Student: The target is a transposase from Bacteroidales, with this sequence: MNNSIFNDFVVHFATASITSLVESFNSQVGNRGFTSARAAHDVALIRELIRRGIDVSAVYDGKWISFAKRVVLNNNKLEIAG

The starting binder is a nanobody, numbered sequentially along its chain: QVQLVESGGGLVQAGGSLRLSCAASGSTSDVYIMGWYRQAPGKQREVVATSAPLYRPDYADSVKGRFTISRDNDKNTVDLQMNNLKPEDTADYYCRARQAVGYDYDIDYWGQGTQVTVSS

Computed backbone of the complex, before any changes:
Amino acid sequence: MNNSIFNDFVVHFATASITSLVESFNSQVGNRGFTSARAAHDVALIRELIRRGIDVSAVYDGKWISFAKRVVLNNNKLEIAG
Amino acid sequence: QVQLVESGGGLVQAGGSLRLSCAASGSTSDVYIMGWYRQAPGKQREVVATSAPLYRPDYADSVKGRFTISRDNDKNTVDLQMNNLKPEDTADYYCRARQAVGYDYDIDYWGQGTQVTVSS
């Protein structure tokens, strides 16, 4: 079997609402533990946001992602909430 | 089945540098987290540095600013550049890879270790 949990997240996010994607991002905020499932989830999540043309520059610099603060979506851009 | 092969250990004078390398082979899909650990005589094994895709590397406080972990996903390698080495860095260094099994569980793989000795 050649399927991976990363591919499962990719498929799941491809049909998720934009509201669901933002909620998925915010569910990771403040979580400092690493697990393999989290790593796969977060990679798939940021990839889908980018594929949809969402501006993720507030939380992703092209190399590293930050889950330090919650976000909201405004005008096709993730912005730091509060 | 993931096999980890470490290289780069040895004897170095204090203030010197070493670069450790760890190559992963076998069934490496779903290996997302890799890292370096060390164990000095009489001490518990401790994390030195951890790497995961898209995440800024995490380092033990005792090595911040001196050690740099880097990962090449195309080659399935993780390296540890160790600069300004101190006698306190003397230890067996181990590569670790974590492979996802479903959504709930990781399998850990460890290399056999490579010895780093820092003489004063």

Tutor: All structures and binding changes here are computed predictions, not measurements.

Student: The first candidate has glutamine in place of the binder's Tyr32 and threonine in place of both Ile33 and Asp106. On the target, Tyr32 touches Phe6, Ser36 and Ala40, Ile33 lies along Phe34 to Ser36, and Asp106 hydrogen-bonds to Ser36. Is it a stronger binder?

Tutor: No, it's predicted to be far weaker, with no reliable bound arrangement. Shrinking two hydrophobic side chains may remove too much packing. The starting design remains the parent.

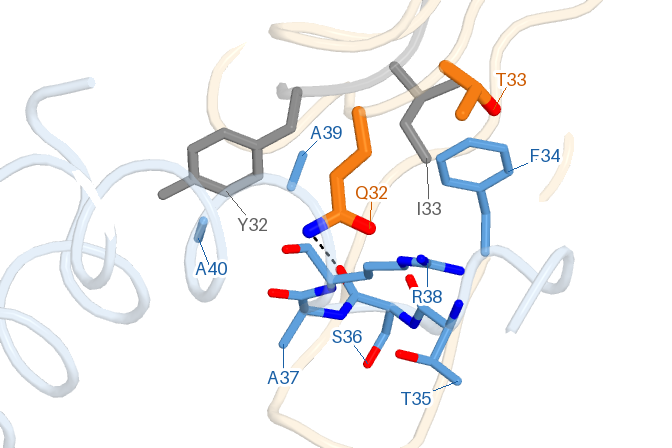
Glutamine in place of Tyr32 and threonine in place of Ile33, with old side chains gray, new ones orange and target residues Phe34 to Ala40 blue. Dashes in these pictures mark polar contacts in a single prediction; some don't hold up in repeat predictions, and the text doesn't count them.

Student: Take asparagine in place of Tyr55 and alanine in place of Tyr103. Tyr55 contacts target Phe34 and Phe67 and hydrogen-bonds to Arg38 and Asp42. Tyr103 covers target Ile5, Asp8 and Phe9, hydrogen-bonding to Asp8. Does this improve binding, or is it a liability?

Tutor: It's a predicted liability. Asn55 keeps only target Phe34, and Ala103 merely grazes the surface. The smaller residues probably leave both patches poorly covered.

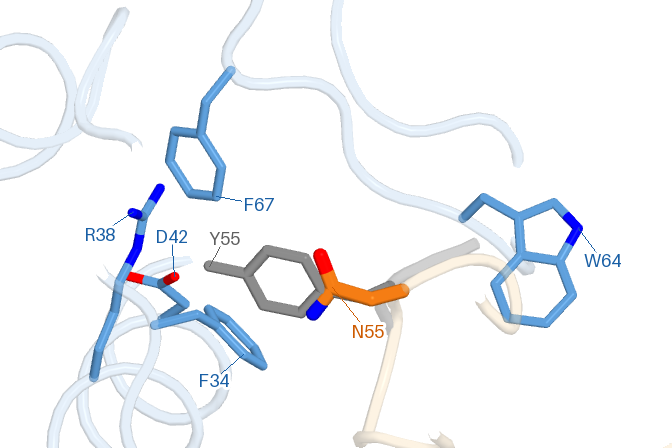
Asparagine in place of Tyr55, near target Phe34, Arg38 and Asp42.

Student: Suppose we build proline in place of Thr50, which has no stable contact, and leucine in place of Tyr55, beside target Phe34, Asp42 and Phe67. Would that beat the parent?

Tutor: Probably not; it's expected to fall short. Pro50 reaches target Phe34, but Leu55 retains only Phe67. The new contact apparently cannot compensate for what the tyrosine provides.

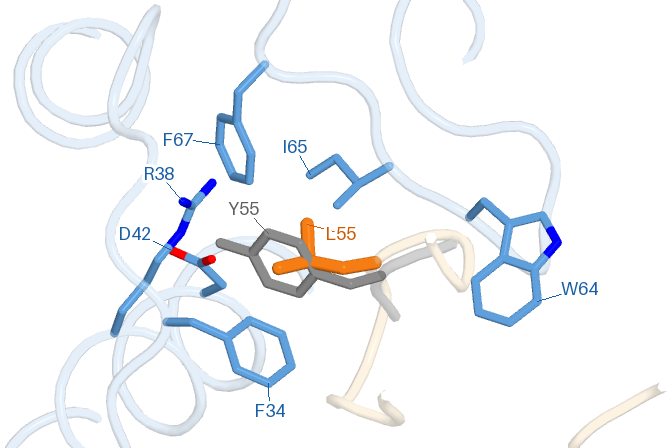
Leucine in place of Tyr55, near target Phe34, Asp42 and Phe67.

Student: Leu54 nestles among target Val43, Ile46, Tyr60 and Ile65, pairing backbones with Ile65. Tyr55 bonds to target Asp42, and Pro57 rests against target Trp64. Is glycine in place of Leu54, histidine in place of Tyr55 and leucine in place of Pro57 worth pursuing?

Tutor: No, predicted binding is much worse, and the binder's placement is uncertain. The replacements may both empty a hydrophobic patch and loosen the loop.

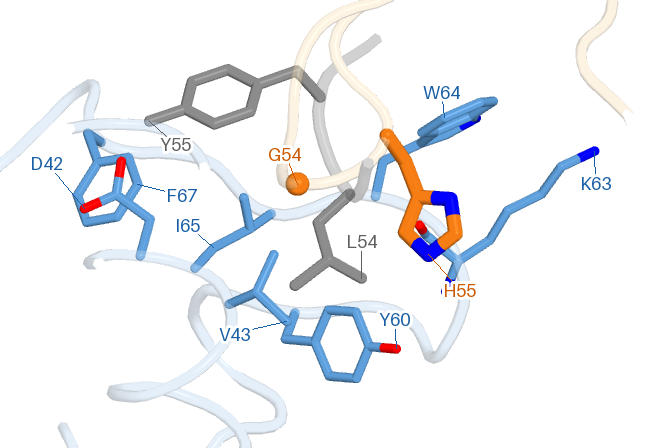
Glycine in place of Leu54 and histidine in place of Tyr55, laid onto the parent's pose near target Val43, Tyr60 and Ile65.

Student: Now phenylalanine in place of Tyr55, which bonds to target Arg38 and Asp42, and serine in place of Gly102, which brushes target Ile5. How does that stack up?

Tutor: Far behind the parent in the prediction, without a dependable complex. Losing the hydroxyl or glycine's flexibility could matter, but this pair doesn't separate them.

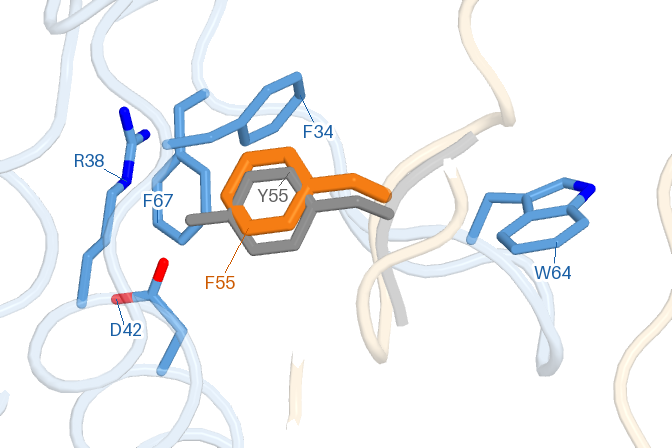
Phenylalanine in place of Tyr55, near target Phe34, Arg38 and Asp42.

Student: Consider tyrosine in place of Leu54, against target Val43 and Ile65, and tryptophan in place of Tyr55, against target Phe34 and Phe67. Is this candidate stronger?

Tutor: No, it's modelled as much weaker, with no convincing fit. Two enlarged neighbours may crowd this surface.

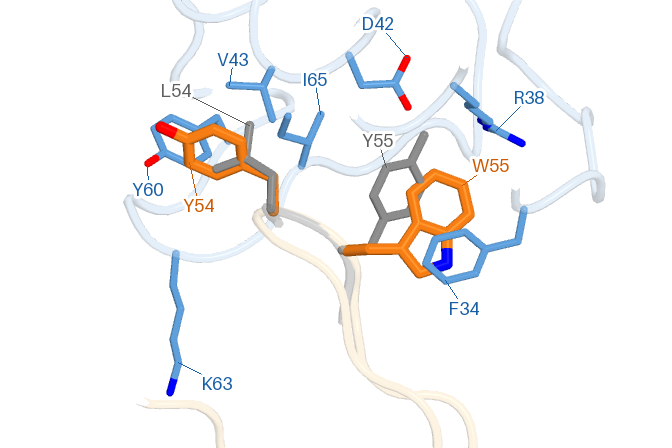
Tyrosine in place of Leu54 and tryptophan in place of Tyr55, near target Phe34, Val43 and Ile65.

Student: What about threonine in place of Ile33, isoleucine in place of Leu54 and glutamine in place of Tyr103? The originals touch the target around Phe34, Val43 and Phe9, respectively. Improvement or liability?

Tutor: A large predicted liability, leaving no trustworthy contacts to inspect. Disturbing three hydrophobic patches together may be too much.

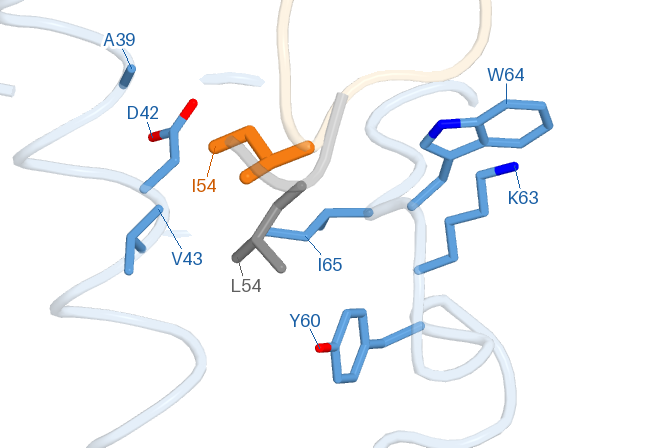
Isoleucine in place of Leu54, near target Val43, Tyr60 and Ile65.

Student: Next is arginine in place of Tyr32, which hydrogen-bonds to the target's Phe6 backbone, and methionine in place of Leu54, in the target's Val43 patch. If built, would it beat the parent?

Tutor: Most likely, yes; it's predicted to bind better and becomes the parent. Arg32 lies along target Ser36, Ala39 and Ala40, and the backbones of Arg32 and Ile33 gain hydrogen bonds to Ser36. Met54 keeps leucine's target contacts except Ile46. Better seating around Ser36 may explain the gain, though neither replacement is isolated.

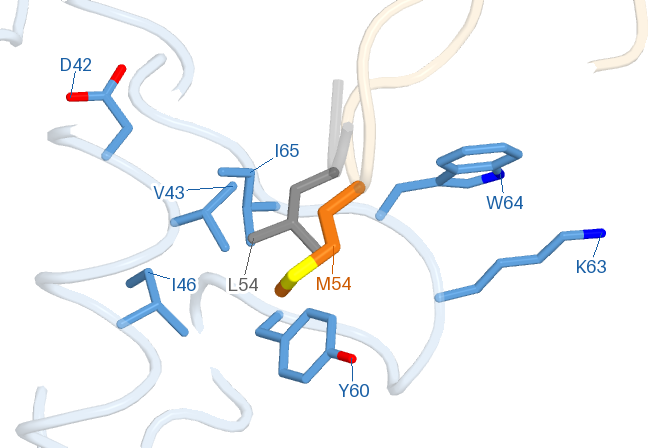
Methionine in place of Leu54, near target Val43, Ile46 and Ile65.

Student: In this parent, Asp30 hydrogen-bonds to the target's Ile5 backbone, and Tyr55 touches target Phe34, Ala39, Asp42 and Ile65. Is serine in place of Asp30 with leucine in place of Tyr55 worth pursuing?

Tutor: No, computed binding is far worse, with no settled placement. Two separate footholds may be weakened at once.

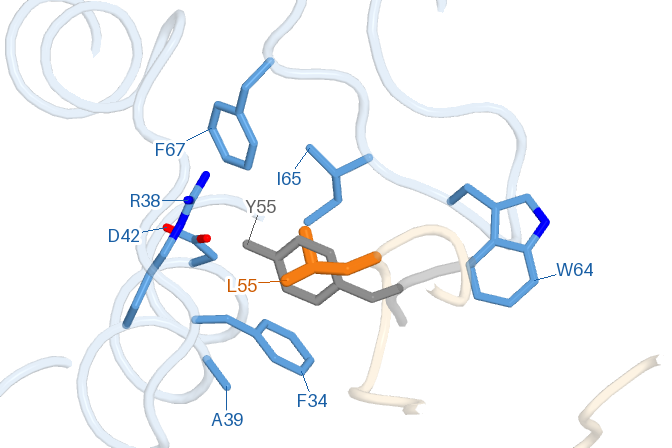
Leucine in place of Tyr55, near target Phe34, Ala39 and Asp42.

Student: Take leucine in place of Met54, which contacts target Val43, Tyr60 and Ile65, and phenylalanine in place of Tyr103, which bonds to target Asp8. How does it compare?

Tutor: It's predicted to trail the parent. Leu54 regains target Ile46, while Phe103 keeps the ring's packing but loses the hydrogen bond. That suggests Asp8 favors a polar partner, although losing methionine may also contribute.

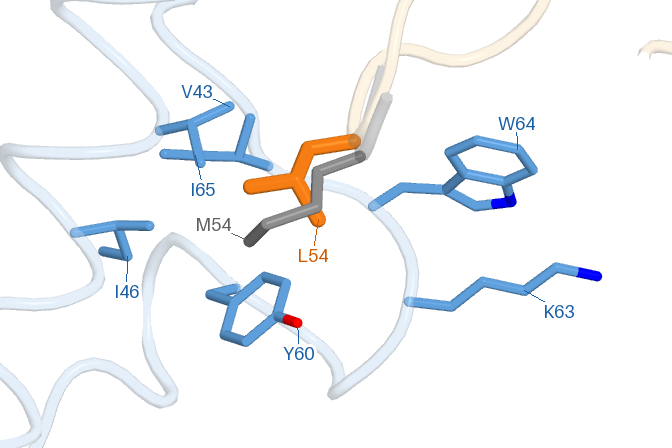
Leucine in place of Met54, near target Val43, Ile46 and Tyr60.

Student: Gly102 skims target Ile5 and Ala37, while Tyr103 covers target Ile5, Asp8 and Phe9. Does tryptophan in place of Gly102 with alanine in place of Tyr103 make a stronger binder?

Tutor: No, a weaker one is predicted. Trp102 still only skims the target, and Ala103 keeps just Phe9. Bulk next door seems no substitute for reaching Asp8.

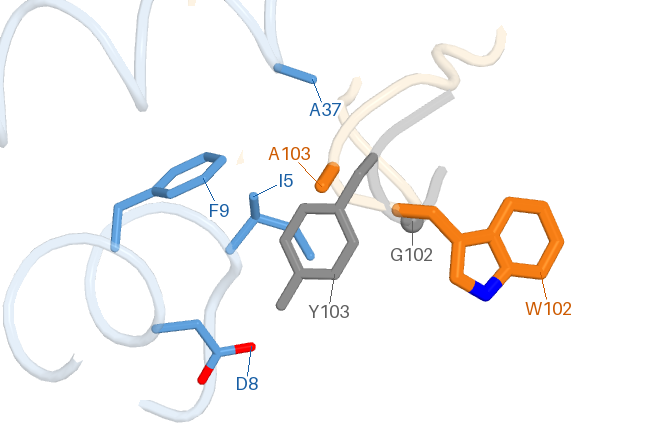
Tryptophan in place of Gly102 and alanine in place of Tyr103, near target Ile5, Asp8 and Phe9.

Student: Now phenylalanine in place of Tyr55, which hydrogen-bonds to target Asp42, and serine in place of Arg98, which bonds to target Phe34 and Ser36. Does that help or hurt?

Tutor: It improves predicted binding, and both replacements carry forward. Phe55 contacts target Phe34, Ala39, Asp42 and Phe67, while Ser98 keeps only its backbone bond to Ser36. The binder's Asp30 and Arg32 also pick up target Phe6, so it may settle more favorably. The hydroxyl looks dispensable here; the earlier phenylalanine candidate has a different parent and accompanying replacement.

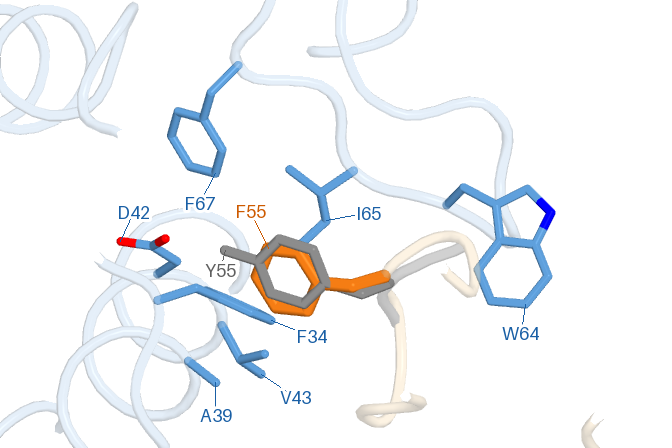
Phenylalanine in place of Tyr55, near target Phe34, Ala39 and Phe67.

Student: Consider tryptophan in place of Arg32, isoleucine in place of Pro53 and arginine in place of Tyr103. On the target, Arg32 touches Phe6, Ser36, Ala39 and Ala40, Pro53 grazes Val43, and Tyr103 bonds to Asp8. Would this beat the parent?

Tutor: Most likely, yes, by the prediction, making it the new parent. Trp32 keeps those contacts and adds target Val43, which Ile53 still only grazes. Arg103 forms a salt bridge with target Asp8 and leans against Phe9 and His12. The binder's Asp30 gains bonds to target Asn3 and Ser4. Broader packing and charge pairing plausibly share the credit.

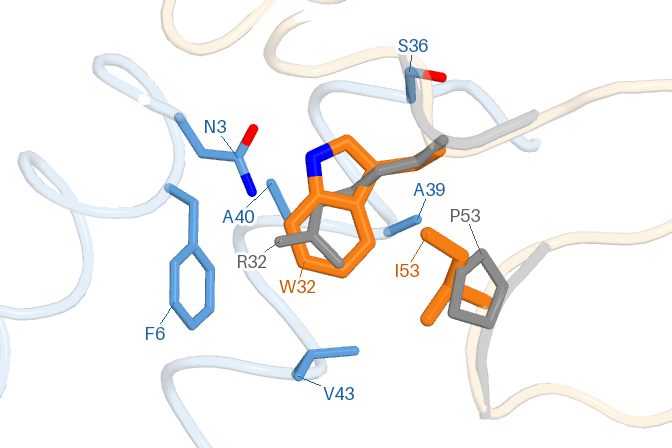
Tryptophan in place of Arg32 and isoleucine in place of Pro53, near target Phe6, Ala40 and Val43.

Student: Met54 touches target Val43, Tyr60 and Ile65, and Ser98 bonds to target Ser36. Is phenylalanine in place of Met54 with arginine in place of Ser98 worth pursuing?

Tutor: Not for binding, which is predicted to be about unchanged, so the parent stays. Phe54 loses target Tyr60, while Arg98 adds contacts with target Phe34 and Thr35. These may offset each other.

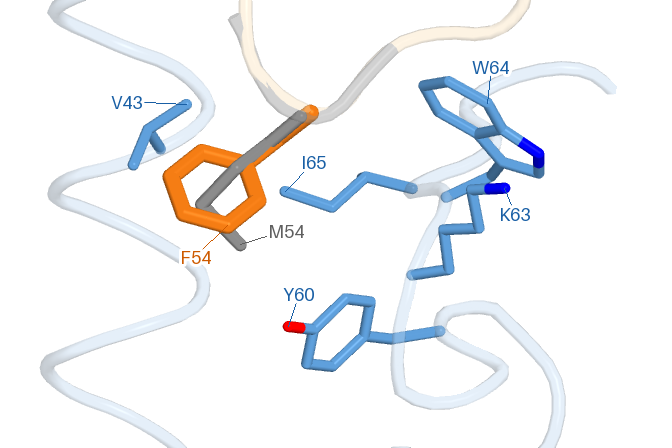
Phenylalanine in place of Met54, near target Val43, Tyr60 and Ile65.

Student: How does glutamine in place of Ser98 with tyrosine in place of Ala100 stack up? Ser98 bonds to target Ser36, and Ala100 sits against target Ile5, Ser36 and Ala37.

Tutor: Far behind on predicted binding. Gln98 adds target Thr35, and Tyr100 adds target Phe9 and Ala40, but the binder's Asp30 loses its hydrogen bonds to target Asn3, Ser4 and Ile5. The extra bulk may lever that loop away.

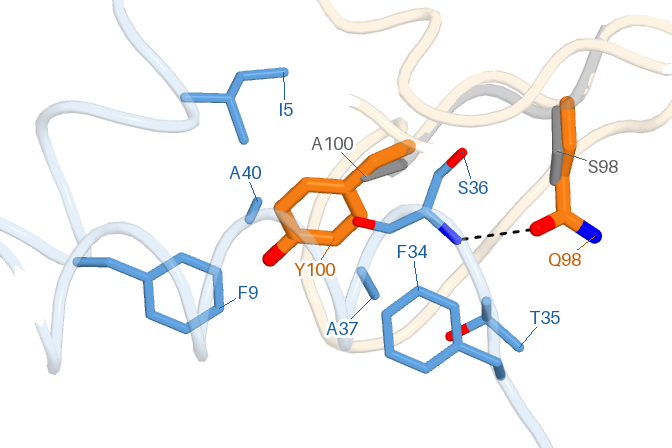
Glutamine in place of Ser98 and tyrosine in place of Ala100, near target Ile5, Phe9 and Ser36.

Student: Take threonine in place of Val31, serine in place of Arg103 and arginine in place of Asp104. Val31 and Asp104 lightly touch target Ser36 and Ala37, respectively, and Arg103 pairs with target Asp8. Is it stronger?

Tutor: No, it's predicted to be far weaker. Thr31 stays peripheral, Ser103 only brushes target Ile5, and Arg104 makes no lasting contact. The lost salt bridge and packing are likely causes, along with Asp30 losing its bonds to target Asn3 and Ser4.

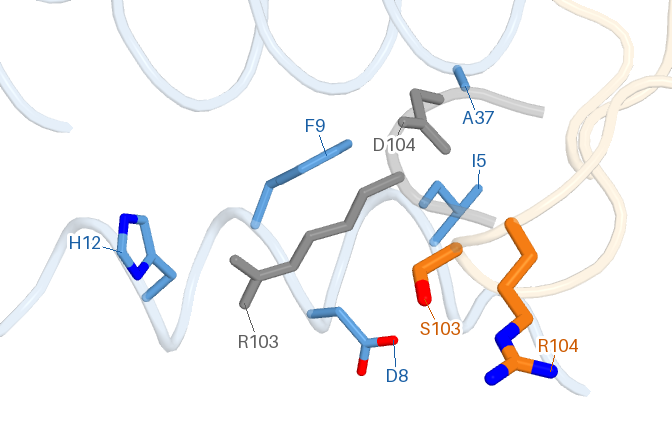
Serine in place of Arg103 and arginine in place of Asp104, near target Asp8, Phe9 and His12.

Student: Ala52 rests against target Phe34, and Ser98 bonds to target Ser36. Is methionine in place of Ala52 with asparagine in place of Ser98 an improvement or a liability?

Tutor: Neither; it's predicted to be neutral, and the parent stays. Met52 still touches Phe34, and Asn98 adds hydrogen bonding to Ser36. The contacts don't explain why that brings no gain.

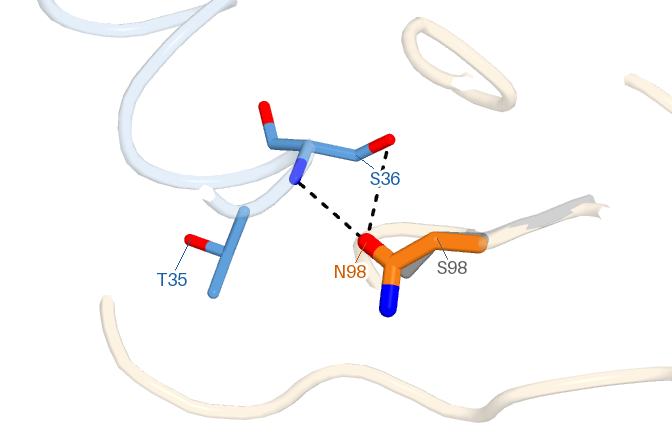
Asparagine in place of Ser98, near target Thr35 and Ser36.

Student: Which design is best overall?

Tutor: The one carrying Trp32, Ile53, Met54, Phe55, Ser98 and Arg103. It has a confidently modelled interface and is predicted to bind far better than the start: QVQLVESGGGLVQAGGSLRLSCAASGSTSDVWIMGWYRQAPGKQREVVATSAIMFRPDYADSVKGRFTISRDNDKNTVDLQMNNLKPEDTADYYCRASQAVGRDYDIDYWGQGTQVTVSS

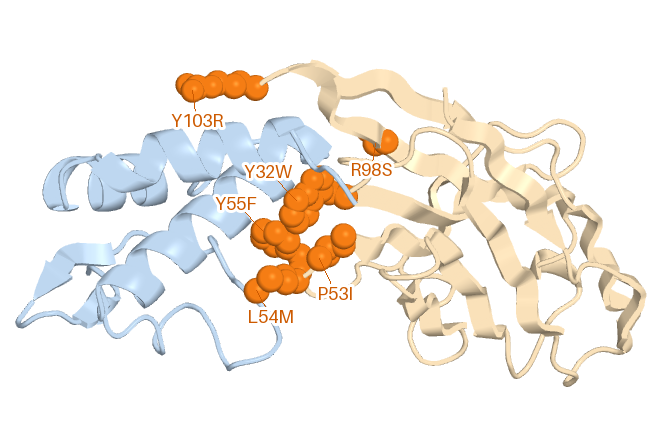
The final complex, with the target pale blue, the binder pale orange and side chains that differ from the start as orange spheres.

Student: What does this target want from a binder?

Tutor: The predictions favor a hydrophobic centre. The binder's Trp32 spans target Phe6 and the helix from Ser36 to Val43, while Ile33 and an aromatic ring at 55 cover target Phe34. At binder position 54, flexible methionine suits target Val43, Tyr60 and Ile65, though phenylalanine appears tolerable.

Around that centre, they favor polar anchors: Asp30 bonding to the target's N-terminal backbone, a long, positive side chain at 103 facing target Asp8, and backbone bonds to target Ser36 and Ile65. Binder position 98 bonds through its backbone and accepts several side chains, while 100 seems best kept small.

Because the replacements come in groups, these preferences are inferences. The predictions argue against short side chains at 103, losing the ring at 55, enlarging 54 and 55 together, and adding bulk that gains local contacts at the expense of Asp30's hydrogen bonds.